The target is a DUF3022 domain-containing protein from Paraburkholderia, and the sequence used may represent a single domain of it. The binder is a 91-residue minibinder.

Target sequence: MEAYQYECANAEIEELARVISDLFPEQTQFIERPDDNGVPQIVVHWVAMRFGSTARRMVLIVAIAPAALARYRATPMRLRGRSFAVLRAYVEATLGSLEEEYAAGKSVPREVTVELGDEFA

Starting design: QAFFIFFNYRRMKRAAAANPDNKKAQEKYAKVDKAYKEFKKKRKKIMEEAEEKGEYYEKGEGMPEPDQKVFDEAYKKIRKLGKEFEAALAQ

Folding the sequences together gives this model.
Amino acid sequence: MEAYQYECANAEIEELARVISDLFPEQTQFIERPDDNGVPQIVVHWVAMRFGSTARRMVLIVAIAPAALARYRATPMRLRGRSFAVLRAYVEATLGSLEEEYAAGKSVPREVTVELGDEFA
Amino acid sequence: QAFFIFFNYRRMKRAAAANPDNKKAQEKYAKVDKAYKEFKKKRKKIMEEAEEKGEYYEKGEGMPEPDQKVFDEAYKKIRKLGKEFEAALAQ
């Protein structure tokens, strides 16, 4: 139907982006981008509100510890479901925390990082 | 914010789909669904009128107060109905 936009050089990174894509509105962008040390991250850009020709955008960055990502890549496909569930749960929890701040009338940052360590893989 | 209205709706939609035999939860979800669809109609009208007039809401802070109230009221309504839906799921 309405597609998400994926700009991921690595199929494995795109696979992870697809795990979380339905948590975000249509036309959300999922971009693979290296951090300062060359470790791939998933940058998620979406429109939080659109009015006229102007859009308020939000950014969520998925940062996975290099050792965890290496273990994930070494994991057979049939066994990656746990990593998918952890990633999705962490992103959902982060979005839920942001919503609780919004509901309480607090300022919500427009960029947030979700960090995954050994729990991921 | 329109994203958090969407986020709440989609979470509840998935939960309703996962619990098809919970009649009370389905009834509460129907109210959530109706409120979300009403919001989408109002949002569409607001965006079309702004575009027609050439108005731009820089970073969202420039949205006129009546339009901002539509978003605020929709979020409050959907959050309240969502809590009733979640309570029905817990029973």

All structures and outcomes here reflect a computed view of the interface, and none comes from an experiment.

The starting design sits on the target mainly through helix 1. Binder A2 and F3 form backbone hydrogen bonds with target strand residue A48, and the F3 ring lies among target F24, P25, W46, A48 and L95. Binder F6 covers target F24 and P25, while F4 and F7 rest along the target helix that runs through L95, E99 and Y102. Binder N8, R11, Y75 and R79 all make polar contacts with target E99. Binder M47, M63 and F71 meet the target strand at M49 to F51.

Each mutant is made from, and compared with, the parent sequence, meaning the best design up to that point.

## Mutant 1: M47E/F71S

The M47E/F71S mutations are predicted to compromise affinity for the target. In the parent, binder M47 in helix 2 lies against target R50 and F51, and binder F71 in helix 3 touches target M49. The mutant cannot be placed reliably. Exchanging two hydrophobic side chains for polar ones probably removes cover from this strand, though their separate effects are unknown. The starting design remains the parent sequence.

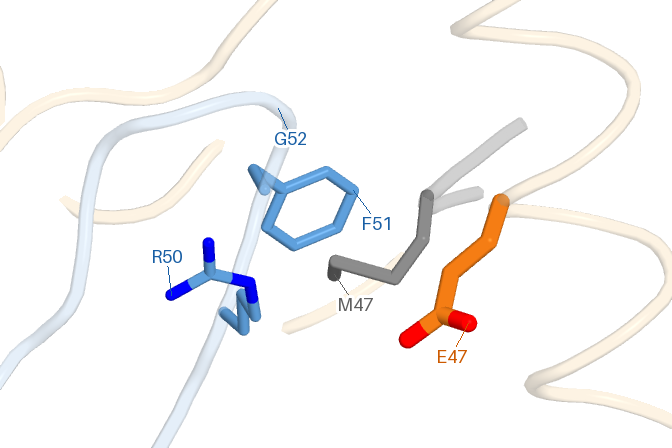
Binder M47E beside target R50, F51 and G52, with the old side chain in gray, the new one in orange and target residues in blue. Here and below, any dashes link polar atoms that lie close in one sampled model; the text counts only contacts that most of the models share.

## Mutant 2: F7V/E55T

F7V/E55T is expected to weaken the complex greatly. Binder F7 in helix 1 spans target L95, G96 and E99, whereas binder loop residue E55 has no consistent contact. No dependable binding mode emerges for the mutant. Valine may be too short to reach the surface around the glycine, and it is a poorer helix former, but a contribution from E55T cannot be excluded. Neither mutation is kept.

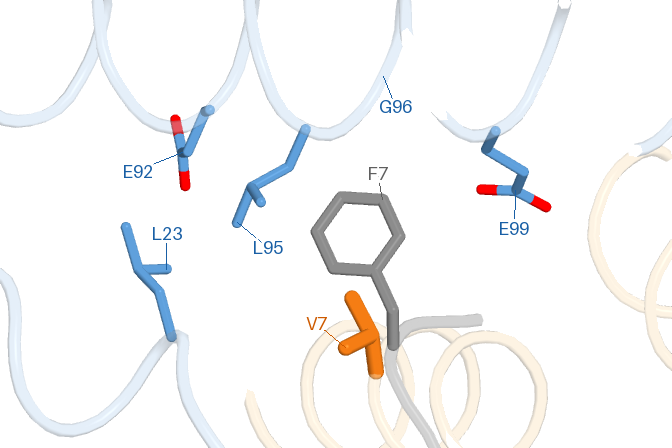
Binder F7V with target L23, E92, L95, G96 and E99.

## Mutant 3: F6W/R14M

Predicted binding after F6W/R14M is far better than that of the parent sequence. Both positions lie in helix 1. Binder W6 retains the contacts with target F24 and P25 and adds L23, suggesting that the larger indole covers this hydrophobic patch more fully. Binder M14 makes no lasting contact, giving up a salt bridge to target E92 but also removing a positive charge from beside target R88. Binder R10 gains a salt bridge to target D22. The benefit cannot be divided between the mutations, and both are carried forward.

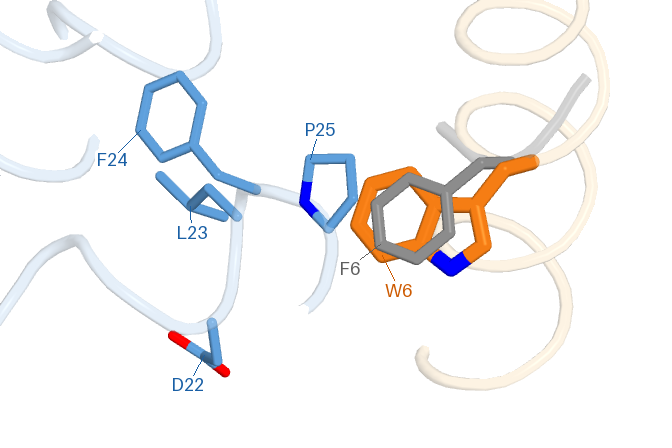
Binder F6W with target D22, L23, F24 and P25.

## Mutant 4: A2E/R79Y

For A2E/R79Y, the prediction is that binding is down. At the start of helix 1, binder E2 keeps alanine's backbone hydrogen bond to target A48 and its contact with M49. In helix 3, binder Y79 still touches target A103 but lacks arginine's salt bridges to E99 and E100. Loss of a positive charge beside this acidic pair is the likelier cause. The parent sequence is retained.

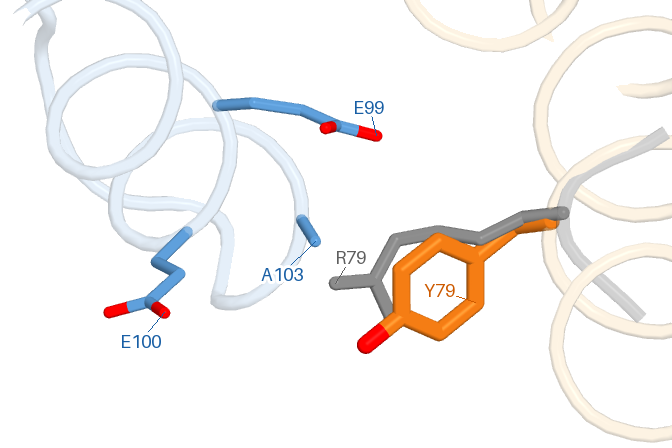
Binder R79Y facing target E99, E100 and A103.

## Mutant 5: A2L/Y75L

With A2L/Y75L, affinity is expected to decrease sharply. Binder L2 only grazes target A48 and M49, and the backbone hydrogen bond is gone. In helix 3, binder Y75 hydrogen-bonds to target E99 and contacts Y102 and A103, but leucine, shorter and without a hydroxyl, keeps only Y102. Binder R11 also loses its salt bridge to target E99, while binder N8 settles against that residue. Either lost hydrogen bond could contribute, and the mutant is set aside.

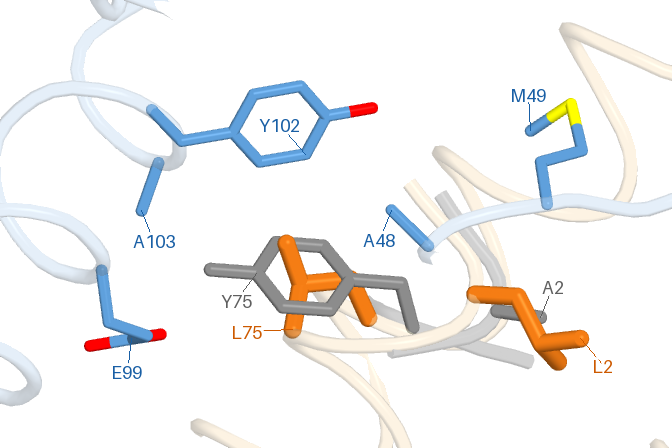
Binder Y75L and A2L with target A48, M49, E99, Y102 and A103.

## Mutant 6: A2G/N8R

In the case of A2G/N8R, modelled binding suffers badly. Binder G2 loses the backbone bond to target A48 and scarcely meets M49, perhaps because glycine loosens the start of the helix. Further along helix 1, binder R8 replaces a hydrogen bond to target E99 with a salt bridge, but the bridges from binder R11 to target E99 and from binder R79 to target E100 disappear. Another arginine may crowd a site already served by two. The parent sequence stands.

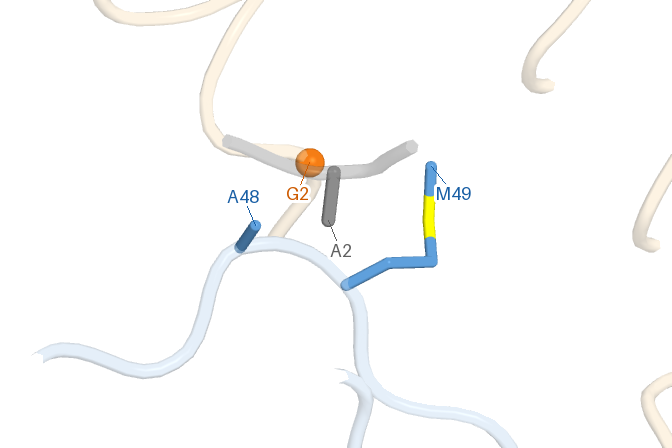
Binder A2G beside target A48 and M49.

## Mutant 7: W6M/R79H

The W6M/R79H mutations severely compromise predicted affinity. In the parent, binder W6 covers target L23, F24 and P25, and binder R79 pairs with target E99 and E100. The mutant's position is too uncertain to assign contacts. Methionine lacks the broad face of tryptophan, and histidine is shorter than arginine and mostly neutral, so both sites plausibly lose out. Neither mutation is adopted.

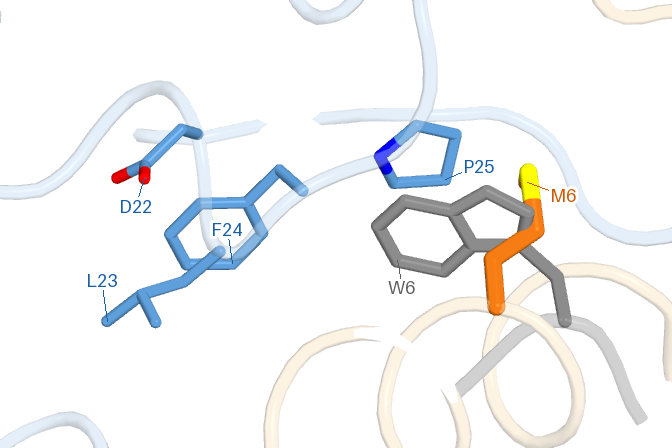
Binder W6M with target D22, L23, F24 and P25.

## Mutant 8: A2F/F4K

A2F/F4K is expected to leave the complex much weaker. Binder F4 in helix 1 normally nestles among target L98, E99, Y102 and V108, and binder A2 lies against target A48 and M49. The mutant has no reliable placement. Lysine would bring a charge into a largely nonpolar site, and a bulky ring at position 2 might disturb the backbone pairing. The parent sequence is unchanged.

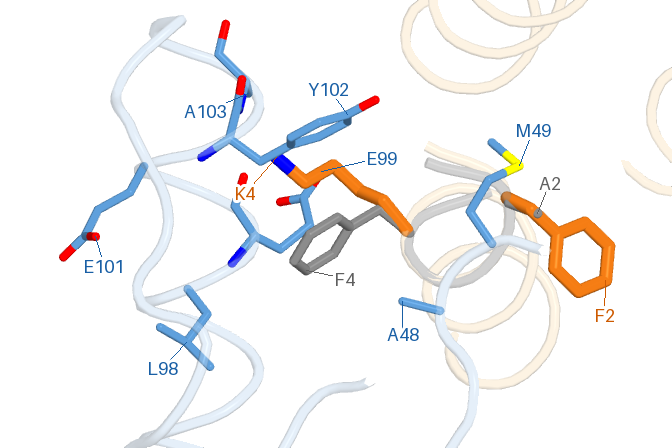
Binder F4K and A2F, laid onto the parent's pose, near target A48, M49, L98, E99 and Y102.

## Mutant 9: F7Y/E61P

Computed binding after F7Y/E61P is on par with that of the parent sequence. Binder Y7 keeps the ring contacts with target L95 and E99, and it now meets G96 through a hydrogen bond to the target backbone. Binder R11 loses its salt bridge to target E99. Binder loop position 61 has no persistent contact before or after. The added hydroxyl appears to be tolerated, but the pair is not carried forward.

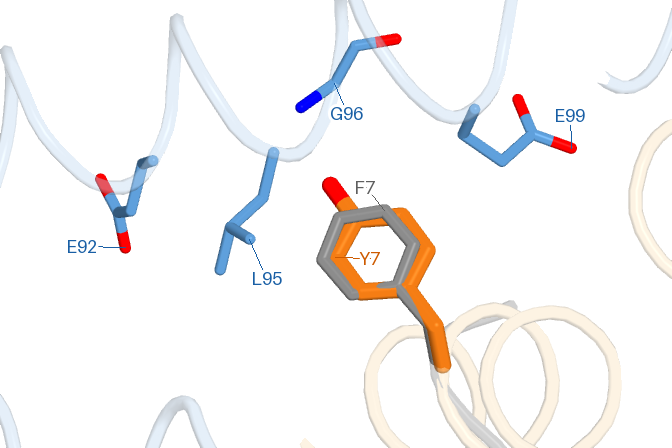
Binder F7Y against target E92, L95, G96 and E99.

## Mutant 10: M63K/Y75E

For M63K/Y75E, predicted binding is down steeply. In the parent, binder loop residue M63 leans on target F51, while binder Y75 bonds to target E99 and lies against Y102 and A103. The mutant yields no trustworthy arrangement. Both mutations put charges where nonpolar surfaces meet, and glutamate at position 75 may also repel target E99. Both are discarded.

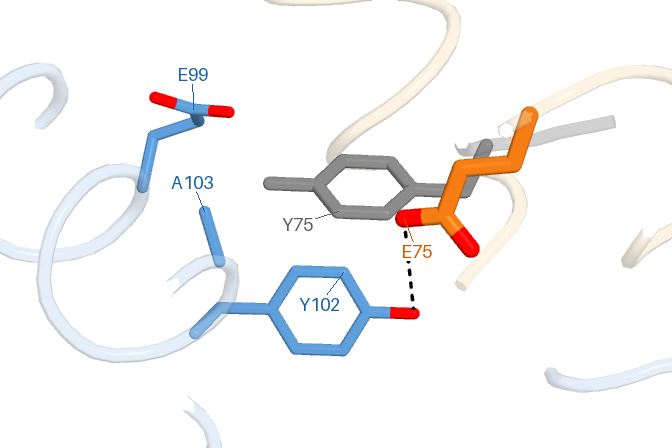
Binder Y75E with target E99, Y102 and A103.

## Mutant 11: A2E/M14R

With A2E/M14R, affinity is predicted to increase. Binder E2 preserves the backbone bond to target A48 and the contact with M49. Restoring binder R14 recovers the salt bridge to target E92 and adds a hydrogen bond to the backbone of D22, although target R88 is again nearby. Salt bridges from binder R10 to target D22 and from binder R11 to target E99 are lost. The R14 contacts offer a possible explanation, but neither mutation is tested alone. This mutant becomes the parent sequence.

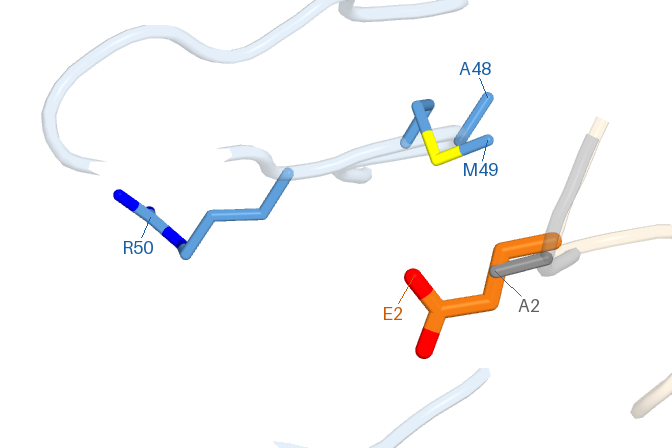
Binder A2E beside target A48, M49 and R50.

## Mutant 12: F7Y/R10N

In the case of F7Y/R10N, modelled binding improves. Binder R10 in helix 1 only brushes target D22 in this parent, whereas the shorter N10 hydrogen-bonds to its backbone. Binder Y7 keeps target L95 and E99 but no longer contacts G96. Elsewhere, binder R79 gains packing against target E99, and binder P64 leaves target F51. Because F7Y brings no gain in mutant 9, R10N may matter more, although the backgrounds differ. Both mutations enter the parent sequence.

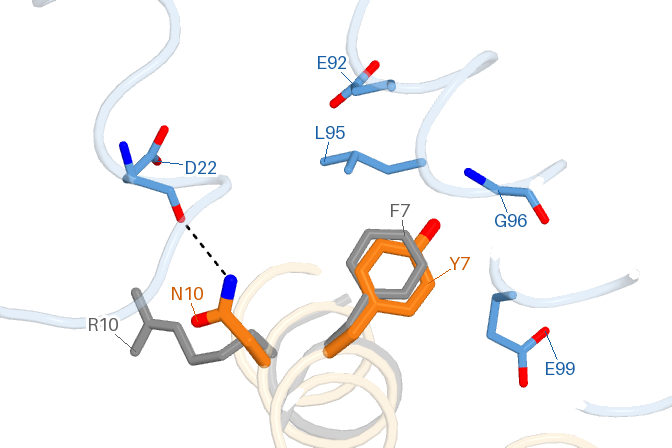
Binder F7Y and R10N with target D22, E92, L95, G96 and E99.

## Mutant 13: Y57P/Y75K

The Y57P/Y75K mutations are predicted to compromise affinity heavily. Binder K75 still contacts target Y102 and A103, but trades the hydrogen bond to E99 for one to the Y102 backbone. Binder loop residue P57 rests on target F51, which tyrosine hardly reaches. Binder F4, Y7 and N8 gain contacts with target M58, G96 and E99, respectively, while binder R79 loses its packing on E99. These mixed changes do not readily explain so large a drop. The parent sequence is kept.

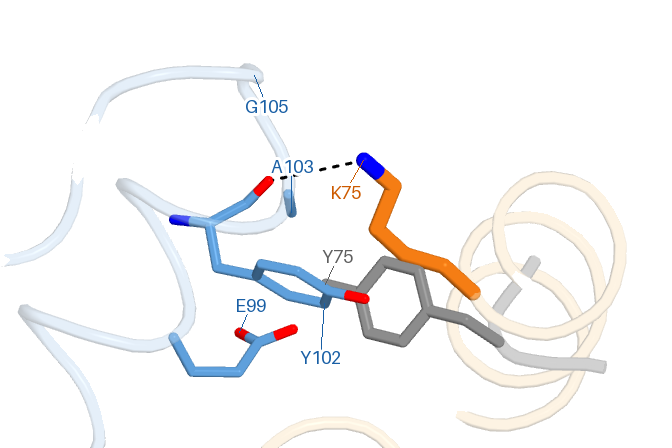
Binder Y75K with target E99, Y102, A103 and G105.

## Mutant 14: F3L/Y7F

F3L/Y7F is expected to weaken the complex markedly. Binder L3 in helix 1 still meets target P25, W46 and L95, and adds F24, but the binder shifts and both backbone bonds to target A48 are lost. So are the contacts of binder E2 with target M49 and binder Y75 with target A103. Binder F7 now lies on target E92, L95 and G96, and binder W6 bonds to the backbone of target D22 and F24. Since earlier parents accommodate F7, the loss of the ring at position 3 is the more probable cause. Neither mutation is retained.

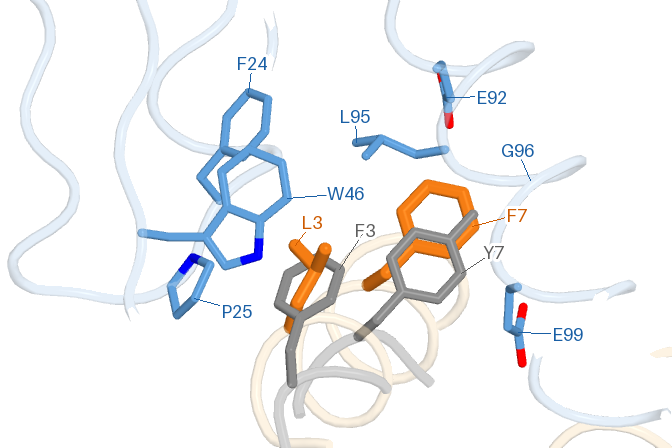
Binder F3L and Y7F with target F24, P25, W46, E92, L95, G96 and E99.

## Mutant 15: E58R/K59H

Predicted binding after E58R/K59H is about level with that of the parent sequence. Neither binder loop position engages the target steadily in the parent. In the mutant, binder R58 skims target T54, and binder H59 hydrogen-bonds to the backbone of target A55. Such peripheral contacts may be too exposed to add much. The parent sequence stays.

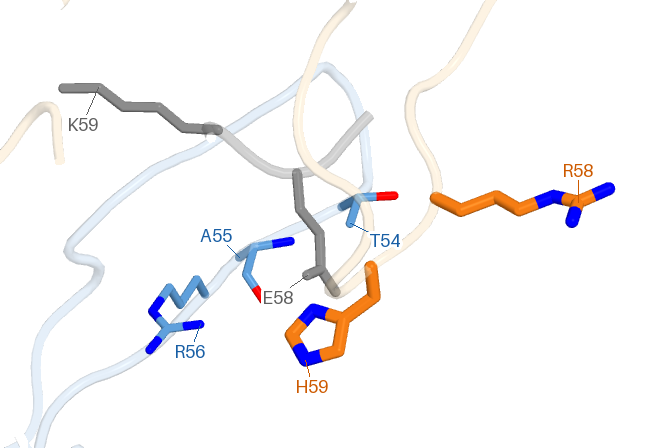
Binder K59H and E58R near target T54, A55 and R56, with the parent laid onto the mutant's pose.

## Mutant 16: F3M/F4I

For F3M/F4I, computed binding is down by a wide margin. In the parent, binder F3 sits among target P25, W46, A48 and L95, and binder F4 among target L98, E99, Y102 and V108. The mutant cannot be positioned with confidence. Both replacements are hydrophobic, which suggests that aromatic size and shape matter at one or both sites. The mutant is dropped.

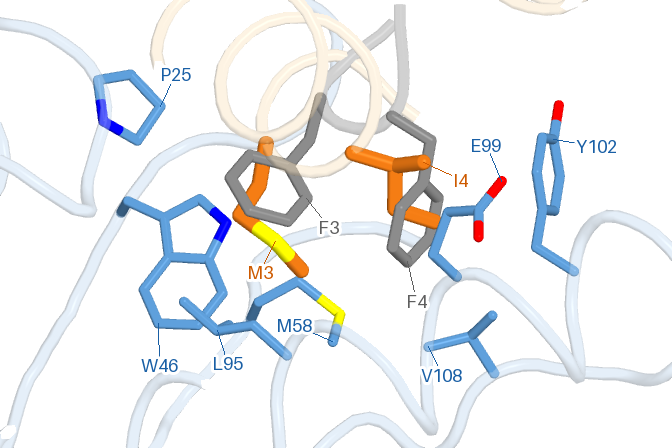
Binder F3M and F4I with target P25, W46, M58, L95, E99, Y102 and V108.

## Mutant 17: E61Y/P66E

With E61Y/P66E, affinity is expected to stay about the same. Binder loop residue E61 makes only glancing contact with target R56, and Y61 has no regular partner. Binder position 66 in helix 3 makes no stable contact with either side chain. Both appear to lie outside the working interface, and the parent sequence is retained.

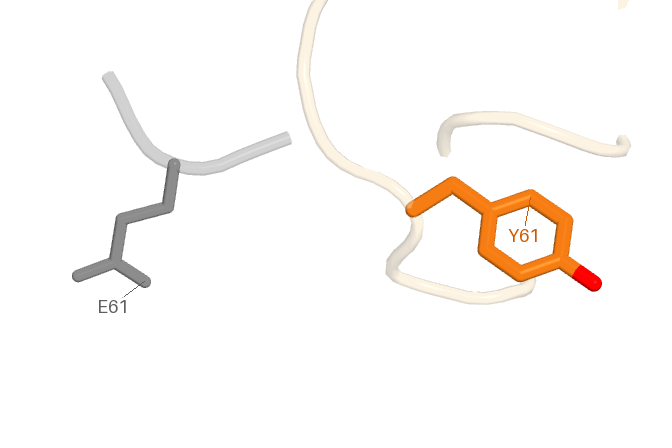
Binder E61Y, with the parent laid onto the mutant's pose and no target residue close enough to draw.

## Overall design and target preferences

The best design is mutant 12, which differs from the start by A2E/F6W/F7Y/R10N. Its interface is modelled with confidence, and its predicted binding is far better than that of the starting design.

Final sequence: QEFFIWYNYNRMKRAAAANPDNKKAQEKYAKVDKAYKEFKKKRKKIMEEAEEKGEYYEKGEGMPEPDQKVFDEAYKKIRKLGKEFEAALAQ

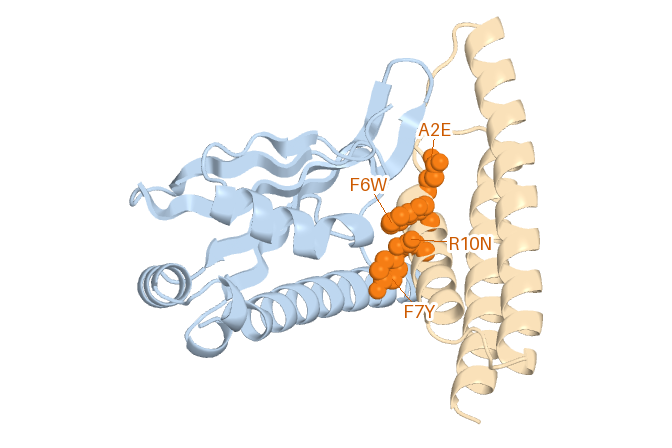
The final complex, with the target in pale blue, the binder in pale orange and the side chains that differ from the start as orange spheres.

The predictions favor an aromatic face on binder helix 1: phenylalanine at position 3 against target W46 and L95, phenylalanine at 4 against target L98 and Y102, tryptophan at 6 over target L23 to P25, and tyrosine or phenylalanine at 7. Binder position 2 should preserve backbone pairing with target A48, as alanine and glutamate can.

Around this core, they favor binder N10 near the target D22 backbone, binder R14 opposite target E92, and binder N8, Y75 and R79 around target E99. Hydrophobic side chains at binder 47, 63 and 71 suit the target strand at M49 to F51. The changes tried at binder 58, 59, 61 and 66 make little predicted difference.

Because the mutations come in pairs, preferences at single positions remain inferences. With that limit, the predictions argue against replacing the interface aromatics with aliphatic or charged residues, removing the positive charge at binder 79, crowding another arginine around target E99, or disturbing the backbone bonds to target A48.